# Changing a minibinder against a Vulcanisaeta glutamine amidotransferase-related protein

The target was a glutamine amidotransferase-related protein from Vulcanisaeta, possibly one domain of it.

Target sequence: MSGLSWYPGRVSRLRGPRVPHIGWDLVKAVKPCELLNDDGYFYFMHSYAVINPGNEVPYSGITHYGGDNILSVLCDEGALTFGVQFHPEKSSRNGLGVLRRFIELTRK

Starting minibinder: EKYKKYKPFKLKIETNEEGLKKLIKLFKKLSKEIFGEDDYEFEVEPDKKEKKNFNILPYYLTLKIIQ

Folding the sequences together gives this model.
């Protein structure tokens, strides 16, 4: 249960172009999620990610990096379980927006 | 109306110690703006199994409504 891995996607080391992946990069909103209502730029700093997640993974945000699609937003509203690969605390207004949406979600 | 009381909402974020302190400050500020005074409880749990050389750990932010 502790689906905290947090889903069957496997974490792997990034393949490039540079590792770690550091800096602002685009998150594409590819599936509906209360945390993310549109594409946006967020700050990344990591060497590992879920790479090319399959449809069994409840992702809603994807970031293209080094020829791969990495999971950048996990959104399982039915399980009230979410995750982000980027650093909201370093992502300025966009990061604050994600945090605000998460908090507002608990209010409903 | 709201029979889903006390069901936690969980957000997983990977960050370092400095980032965690900033996240906690932002979380408290936003919660106060949205809920008013202290009508909430949140927990921060590091994933202690992850000892990375990058000083970056996954953290689980759990928010519960206190009523």
């Amino acid at each position: 249960m502790s689906g905290l891995s947090w889903y069957p996607g496997r974490v792997s080391r990034l393949r490039g172009p540079r590792v770690p992946h550091i800096g602002w990069d685009l998150v594409k909103a590819v599936k509906p999620c209360e945390l993310l209502n549109d594409d946006g730029y967020f700050y990344f700093m990591h060497s590992y990610a879920v790479i090319n997640p399959g449809n069994e993974v409840p992702y809603s945000g994807i970031t293209h990096y080094g020829g791969d699609n990495i999971l950048s937003v996990l959104c399982d509203e039915g399980a009230l379980t979410f995750g982000v690969q980027f650093h909201p605390e370093k992502s300025s207004r966009n990061g604050l927006g994600v945090l605000r949406r998460f908090i507002e979600l608990t209010r409903k | 109306e709201k029979y889903k009381k006390y069901k936690p909402f969980k957000l997983k974020i990977e960050t370092n110690e400095e980032g965690l302190k900033k996240l906690i400050k932002l979380f408290k500020k936003l919660s106060k703006e949205i809920f008013g005074e202290d009508d909430y409880e949140f927990e921060v749990e590091p994933d202690k199994k992850e000892k990375k050389n990058f000083n970056i750990l996954p953290y689980y932010l759990t928010l519960k409504i206190i009523q």

All structures and outcomes here were predicted by computer, and none was confirmed by experiment.

## The binder's helix and long loop

With p.Lys22Glu/p.Leu23Ile, predicted engagement with the target remained steady, so the starting design stayed on as the parent, the best design so far. In the binder's helix, Lys22 had hydrogen-bonded to the backbone of target Glu89, whereas Glu22 only rested against that residue. Ile23 also touched Glu89 but lost leucine's contact with target Leu99. These losses were apparently affordable.

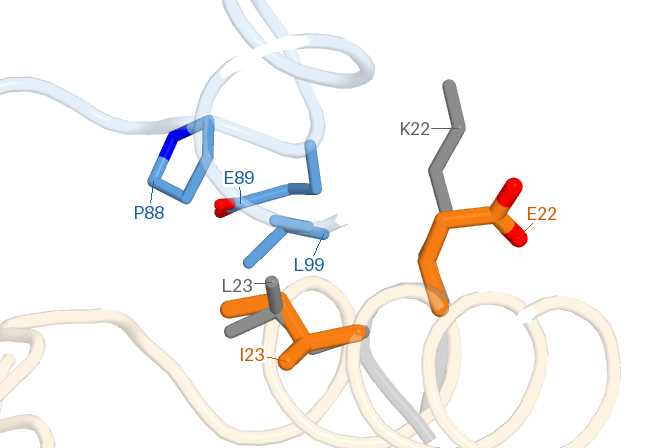
The p.Lys22Glu/p.Leu23Ile changes near target Pro88, Glu89 and Leu99, with old side chains gray, new ones orange and target residues blue. Throughout, dashed lines are the polar contacts of just the one model drawn; only those that persist from model to model count as bonds in the text.

The modelled grip of p.Glu33Tyr/p.Phe54Glu on the target loosened. The binder's helical Glu33 had formed a salt bridge with target Arg100, which uncharged tyrosine could not replace. Neither side chain at binder loop position 54 made a lasting contact, and binder Tyr60 lost its hydrogen bond to target Trp6. The broken salt bridge was a plausible cause, though not an isolated one.

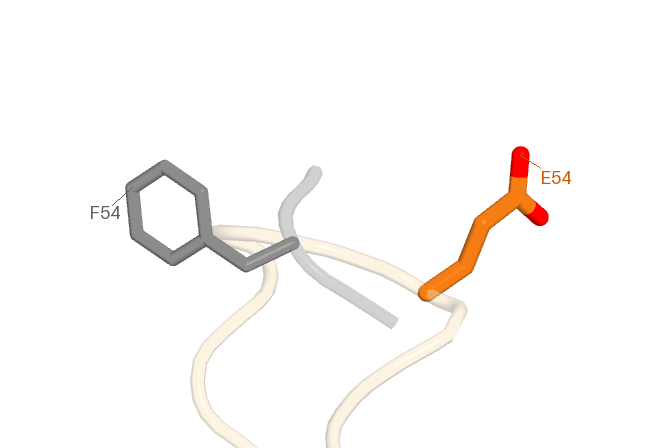
The p.Phe54Glu change, with the old binder overlaid on the new pose and no target residue near enough to draw.

## The binder's first strand and its surroundings

The p.Phe9Tyr/p.Phe35Val pair appeared highly detrimental to predicted binding. Phe9, on the binder's first strand, had nestled among target Leu80, Phe102, Leu105 and Thr106. Tyrosine kept only Thr106, perhaps because its hydroxyl suited this oily patch poorly. In the binder's helix, the smaller Val35 retained target Arg107 but lost Ile103. The pose shifted, and binder Lys10 lost the backbone hydrogen bonds that paired it with target Leu80 and Phe82.

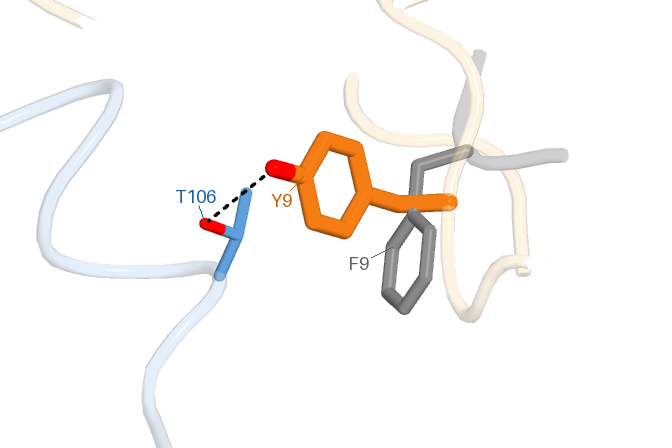
The p.Phe9Tyr change beside target Thr106, with the old binder overlaid on the new pose.

The p.Pro8Gln/p.Phe54Met mutant probably bound more strongly, according to the prediction, and became the parent. The contacts did not explain why. Binder Gln8 only grazed target Leu80, as proline had, and Met54 found no stable partner. Glutamine may fit a strand better than proline, which lacks a backbone NH. Binder Tyr60 again lost its hydrogen bond to target Trp6, suggesting that this bond was dispensable.

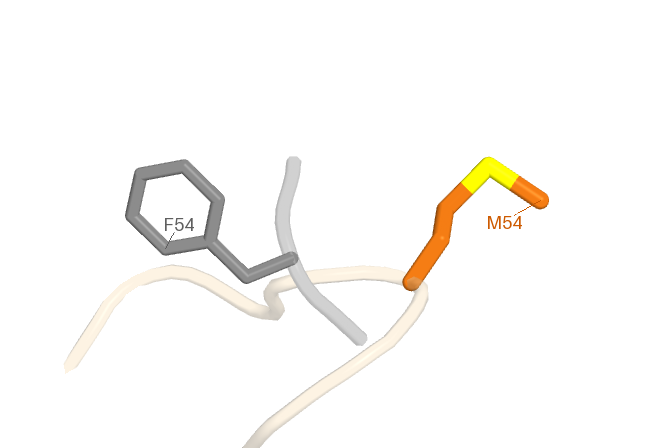
The p.Phe54Met change, with the old binder superimposed on the new pose and no target residue within drawing range.

Relative to the parent, p.Phe9Leu/p.Lys10Arg seemed to strongly disfavor formation of the modelled complex. Binder Leu9 still met target Phe102, Leu105 and Thr106 but no longer reached Leu80. Binder Arg10 preserved the strand pairing, leaned on target Trp6 and hydrogen-bonded to Thr81. Since position 10 gained contacts, suspicion fell on position 9, where leucine may have filled the space less well than a phenyl ring.

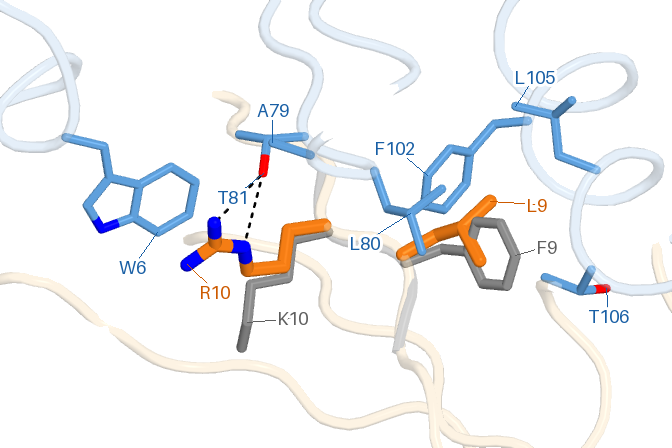
The p.Phe9Leu/p.Lys10Arg changes among target Trp6, Leu80, Thr81, Phe102, Leu105 and Thr106.

The p.Lys7Arg/p.Ser31Asn mutant's computed engagement with the target likely held level, and the parent was kept. On the binder's first strand, Lys7 had merely brushed target Lys108, while arginine hydrogen-bonded to the backbone of Thr106 and Lys108. In the binder's helix, Asn31 sat against target Ile103 more fully than serine had. Extra contacts did not add up to a better design.

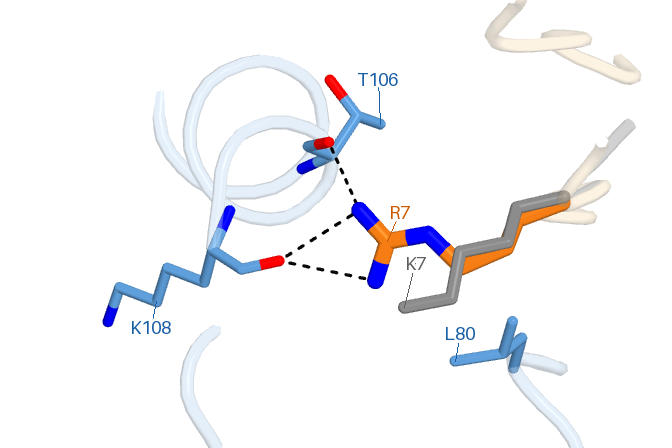
The p.Lys7Arg change near target Leu80, Thr106 and Lys108.

## The helix against the target

In the model, the grip of p.Leu26Val/p.Glu33Val loosened sharply. Binder Leu26 had spanned target Glu89 and Leu99, but the shorter valine reached only Leu99. Binder Val33 gave up the salt bridge to target Arg100. Besides those losses, both changes put a β-branched residue into the binder's helix, which may have made it less stable.

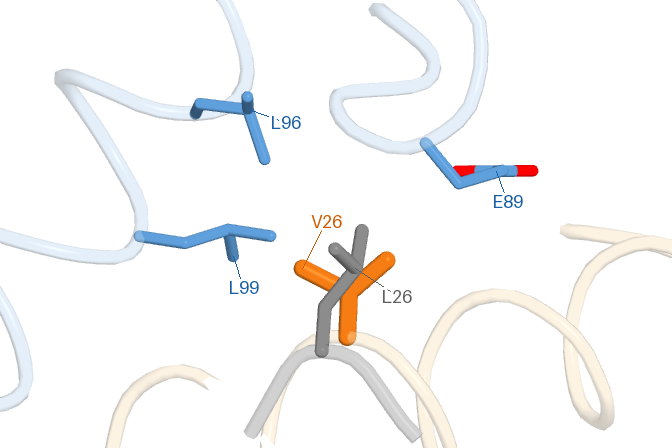
The p.Leu26Val change near target Glu89, Leu96 and Leu99.

The p.Leu23Ile/p.Leu26Ile/p.Asn53Asp/p.Ile56Leu combination appeared beneficial to predicted binding and was carried forward. Binder Ile23 again let go of target Leu99, while Ile26 traded target Glu89 for Leu96 and kept Leu99, a good match of nonpolar side chains.

The binder's long loop also settled onto the target. Asp53 hydrogen-bonded to target Ser47, including its backbone, where asparagine had made no lasting contact. Leu56 lay against target Met45 and His87, whereas isoleucine had only skimmed Met45. The inherited Met54 now met target Pro20, Met45 and His46. This anchoring may explain the gain, although no single change could be credited.

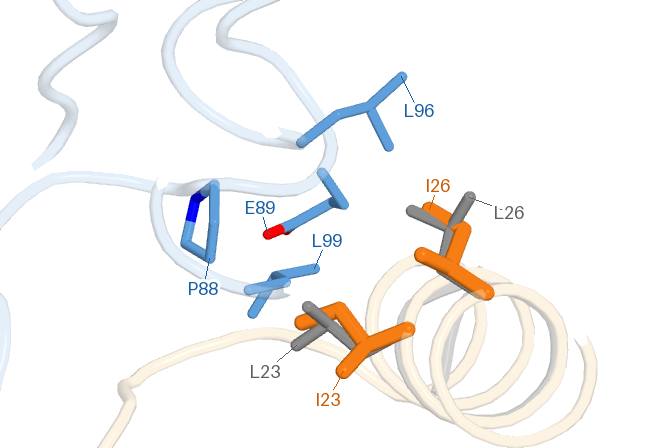
The p.Leu23Ile and p.Leu26Ile changes near target Pro88, Glu89, Leu96 and Leu99.

## Where the strand and helix meet the target

By prediction, p.Lys7Arg/p.Lys12Ile probably bound about as strongly as the parent, and it was not adopted. Binder Arg7 kept lysine's contact with target Leu80 and added a hydrogen bond to the Thr106 backbone. Binder Ile12 preserved the strand pairing with target Phe82 and Val84 and gained nonpolar contact with Leu4 and Trp6. Binder Glu14 and Leu56 both lost target His87, possibly offsetting those additions.

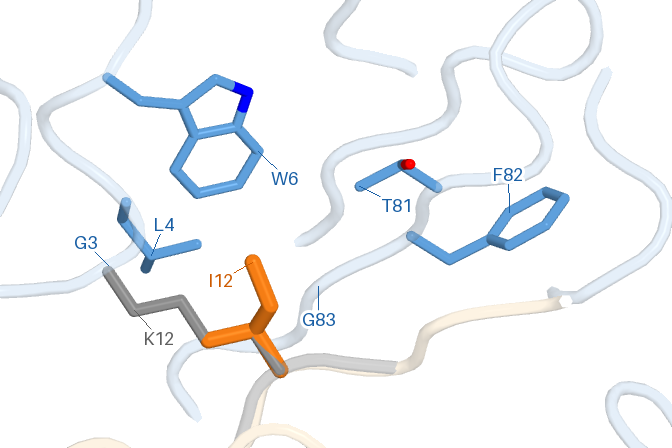
The p.Lys12Ile change near target Leu4, Trp6, Thr81 and Phe82.

Compared with the parent, p.Lys7Phe/p.Thr15Asn/p.Phe27Tyr/p.Glu33Asp seemed to heavily disfavor complex formation in the prediction. No reliable pose emerged, so the new contacts were unknown. In the parent, Lys7 had touched target Leu80, Thr15 had hydrogen-bonded to target Glu89, and Glu33 had paired with target Arg100. Binder Phe27 had lain against target Leu99, Phe102 and Ile103, a greasy surface where a hydroxyl might be costly. Any of the changes could have contributed.

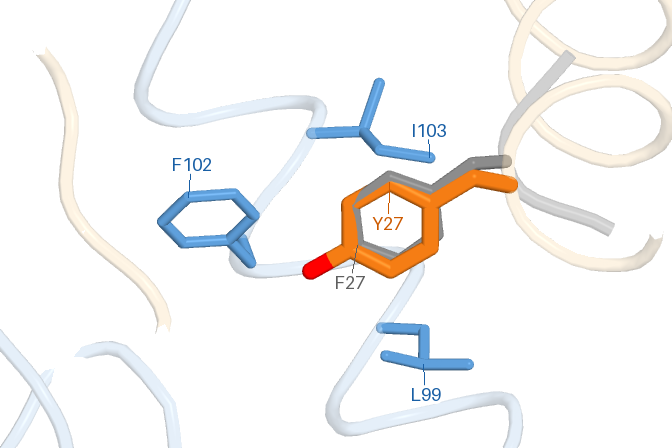
The p.Phe27Tyr change with target Leu99, Phe102 and Ile103.

For p.Leu11Glu/p.Ile34Met, expected engagement with the target faded badly. Leu11, on the binder's first strand, had sat against target Phe82, Gly83 and Phe102. Glutamate held none of them, and the binder took a different pose. In the binder's helix, Met34 kept target Ile103 and Glu104 and exchanged Arg107 for Arg100. The likelier problem was Glu11, because burying a charge among aromatic rings strips away its water with little in return.

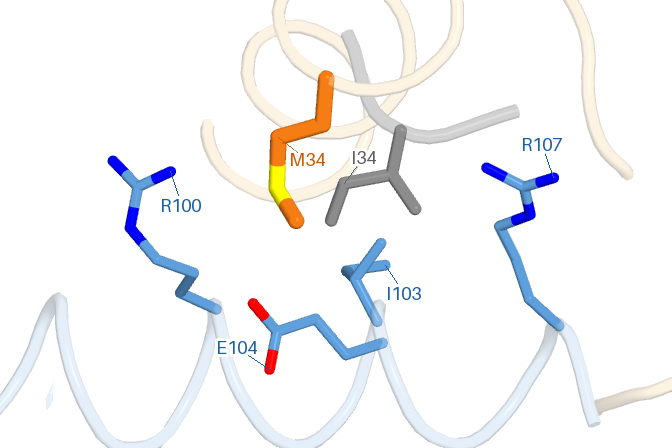
The p.Ile34Met change near target Arg100, Ile103, Glu104 and Arg107.

The computed grip of p.Lys12Phe/p.Glu33Arg slackened. Binder Phe12 maintained the backbone hydrogen bonds to target Phe82 and Val84, just as lysine had. Binder Arg33, however, put a positive charge where glutamate had paired with target Arg100, and it found no stable partner. Neighboring Ile34 also lost target Glu104. The charge reversal was the more natural explanation.

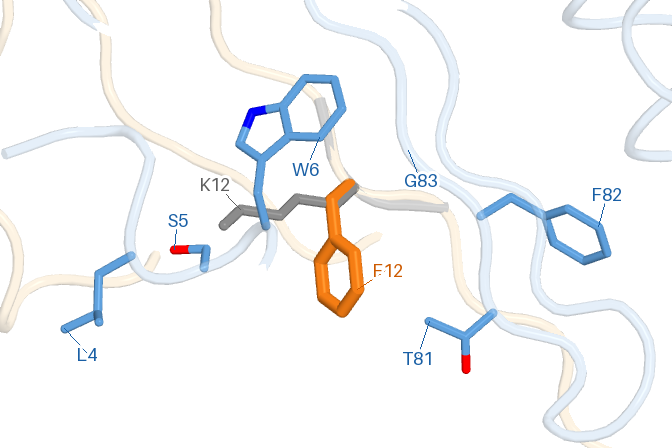
The p.Lys12Phe change near target Leu4, Trp6, Thr81 and Phe82.

The p.Glu14Arg/p.Lys22Pro/p.Ile26Val/p.Ile34Met set appeared detrimental to modelled binding. On the binder's strand, Arg14 lost glutamate's hydrogen bond to target Gln85. In its helix, Pro22 lost lysine's bond to the target Glu89 backbone, while Val26 and Met34 kept their predecessors' partners. Farther along, binder Leu30 lost target Leu99, and binder Phe35 and Leu63 lost target Ile103. Proline may have disturbed the helix and so loosened this packing.

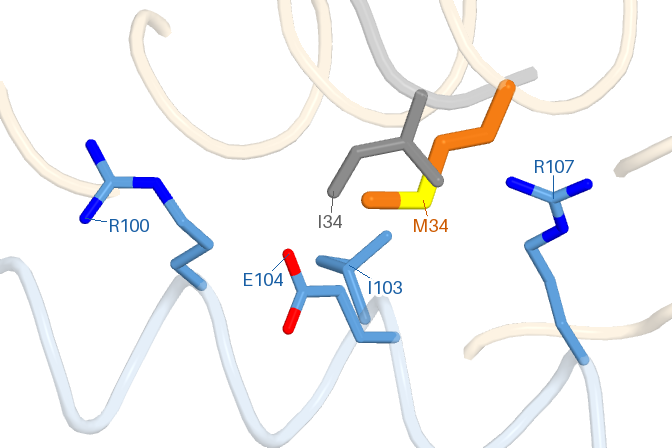
The p.Ile34Met change alongside target Arg100, Ile103, Glu104 and Arg107.

The p.Leu11Glu/p.Lys12Leu/p.Leu30Met/p.Lys49Tyr mutant was predicted to bind far less strongly. Binder Glu11 again abandoned leucine's nonpolar site, and Leu12 lost the strand pairing with target Phe82 and Val84. Binder Met30 kept target Leu99 and Arg100 but swapped Ile103 for Leu96, and loop position 49 stayed out of steady contact. Both mutants carrying Glu11 had adopted a different pose, strengthening the case against a charge there.

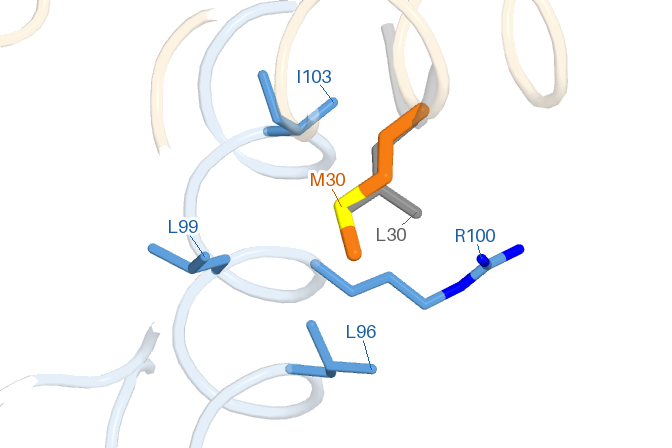
The p.Leu30Met change near target Leu96, Leu99, Arg100 and Ile103.

## Around the target's Ile103 and N-terminus

Relative to the parent, p.Phe35Leu/p.Tyr60Arg seemed to favor the predicted complex, and it became the new parent. Binder Leu35 kept phenylalanine's contacts with target Ile103 and Arg107, so a ring was apparently unnecessary. On the binder's third strand, Tyr60 had only grazed target Ser5, whereas Arg60 lay against Trp6. Arginine often pairs well with tryptophan through a cation–π interaction, which may have helped here. The gain came despite binder Glu14 and Leu56 losing target His87.

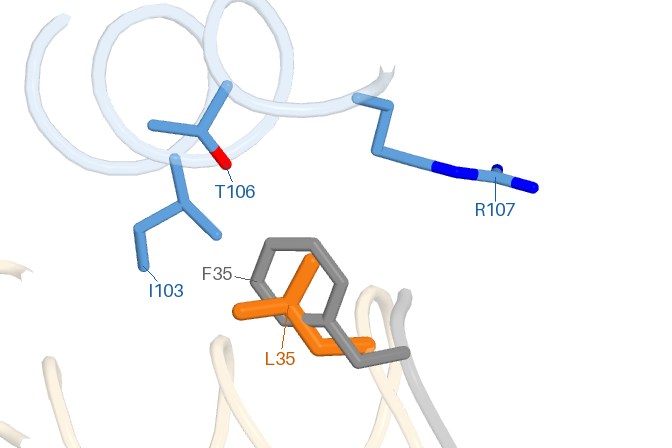
The p.Phe35Leu change near target Ile103, Thr106 and Arg107.

With p.Pro8Gln already in the parent, the changes p.Gln8Glu/p.Glu14Asp/p.Leu30Pro/p.Asp53Ser made predicted engagement fade markedly. Binder Leu30 had covered target Leu96, Leu99, Arg100 and Ile103, but proline, a helix breaker, scarcely reached Arg100. Binder Ser53 lost aspartate's hold on target Ser47 and Tyr48. Binder Asp14 kept target Gln85 and gained a backbone bond to His87 but lost Ser2 and Gly3, while position 8 still only brushed target Leu80. The pose shifted, plausibly because both helix and loop had lost an anchor.

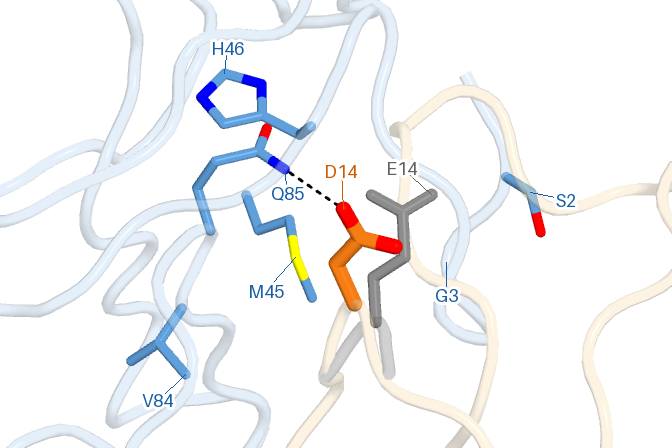
The p.Glu14Asp change near target Ser2, Gly3, Val84 and Gln85.

The modelled grip of p.Glu14Lys/p.Pro58Leu neither tightened nor loosened, and the parent stayed. Binder Lys14 gave up glutamate's hydrogen bonds to target Gly3 and Gln85, leaving only glancing contacts. On the binder's third strand, Leu58 skimmed target Ser5 and Trp6 instead of Gly3. Meanwhile, binder Ile13 regained target Pro88 and binder Leu56 regained His87. Either these compensated or the bonds from Glu14 mattered little.

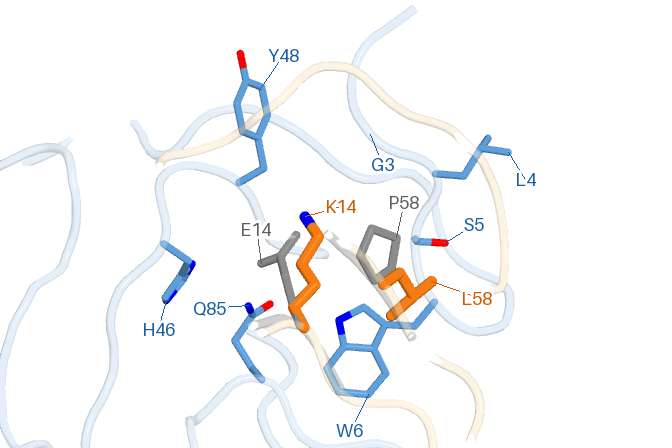
The p.Glu14Lys/p.Pro58Leu changes near target Gly3, Ser5, Trp6, Tyr48 and Gln85.

## What the target wants from a binder

The best design carried p.Pro8Gln/p.Leu23Ile/p.Leu26Ile/p.Phe35Leu/p.Asn53Asp/p.Phe54Met/p.Ile56Leu/p.Tyr60Arg. It was predicted to bind far better than the starting design, with a confidently modelled interface.

Best design: EKYKKYKQFKLKIETNEEGLKKIIKIFKKLSKEILGEDDYEFEVEPDKKEKKDMNLLPYRLTLKIIQ

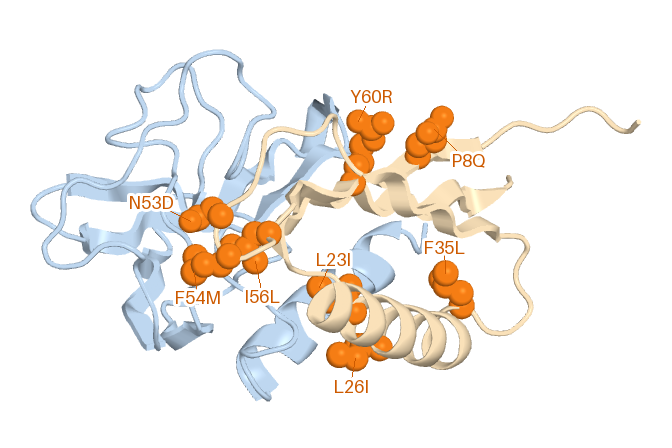
The whole complex, with the target pale blue, the binder pale orange and side chains that differ from the start as orange spheres.

The predictions favored a binder strand whose positions 10 and 12 paired through the backbone with target Leu80, Phe82 and Val84. Beside them, the preferred side chains were phenylalanine at 9 and leucine at 11, both against target Phe102. Binder positions 7, 12 and 14 tolerated some variation.

Along the target's helix, the predictions favored a nonpolar face of binder Ile26, Phe27, Leu30, Ile34 and Leu35, supported by Leu63 and Ile65. They also favored Glu33 opposite target Arg100. Every mutant that replaced it fared worse, though each carried other changes too. In the binder's loop, the favored combination was Asp53 hydrogen-bonding to target Ser47, with nonpolar Met54 and Leu56 on target Met45. Nearby, binder Arg60 rested on target Trp6.

Judging from mutants that all combined several changes, the predictions argued against a charge at binder position 11, tyrosine or leucine at 9, valine at 26 and proline in the helix. They also disfavored giving up the acidic side chain at 33 or 53.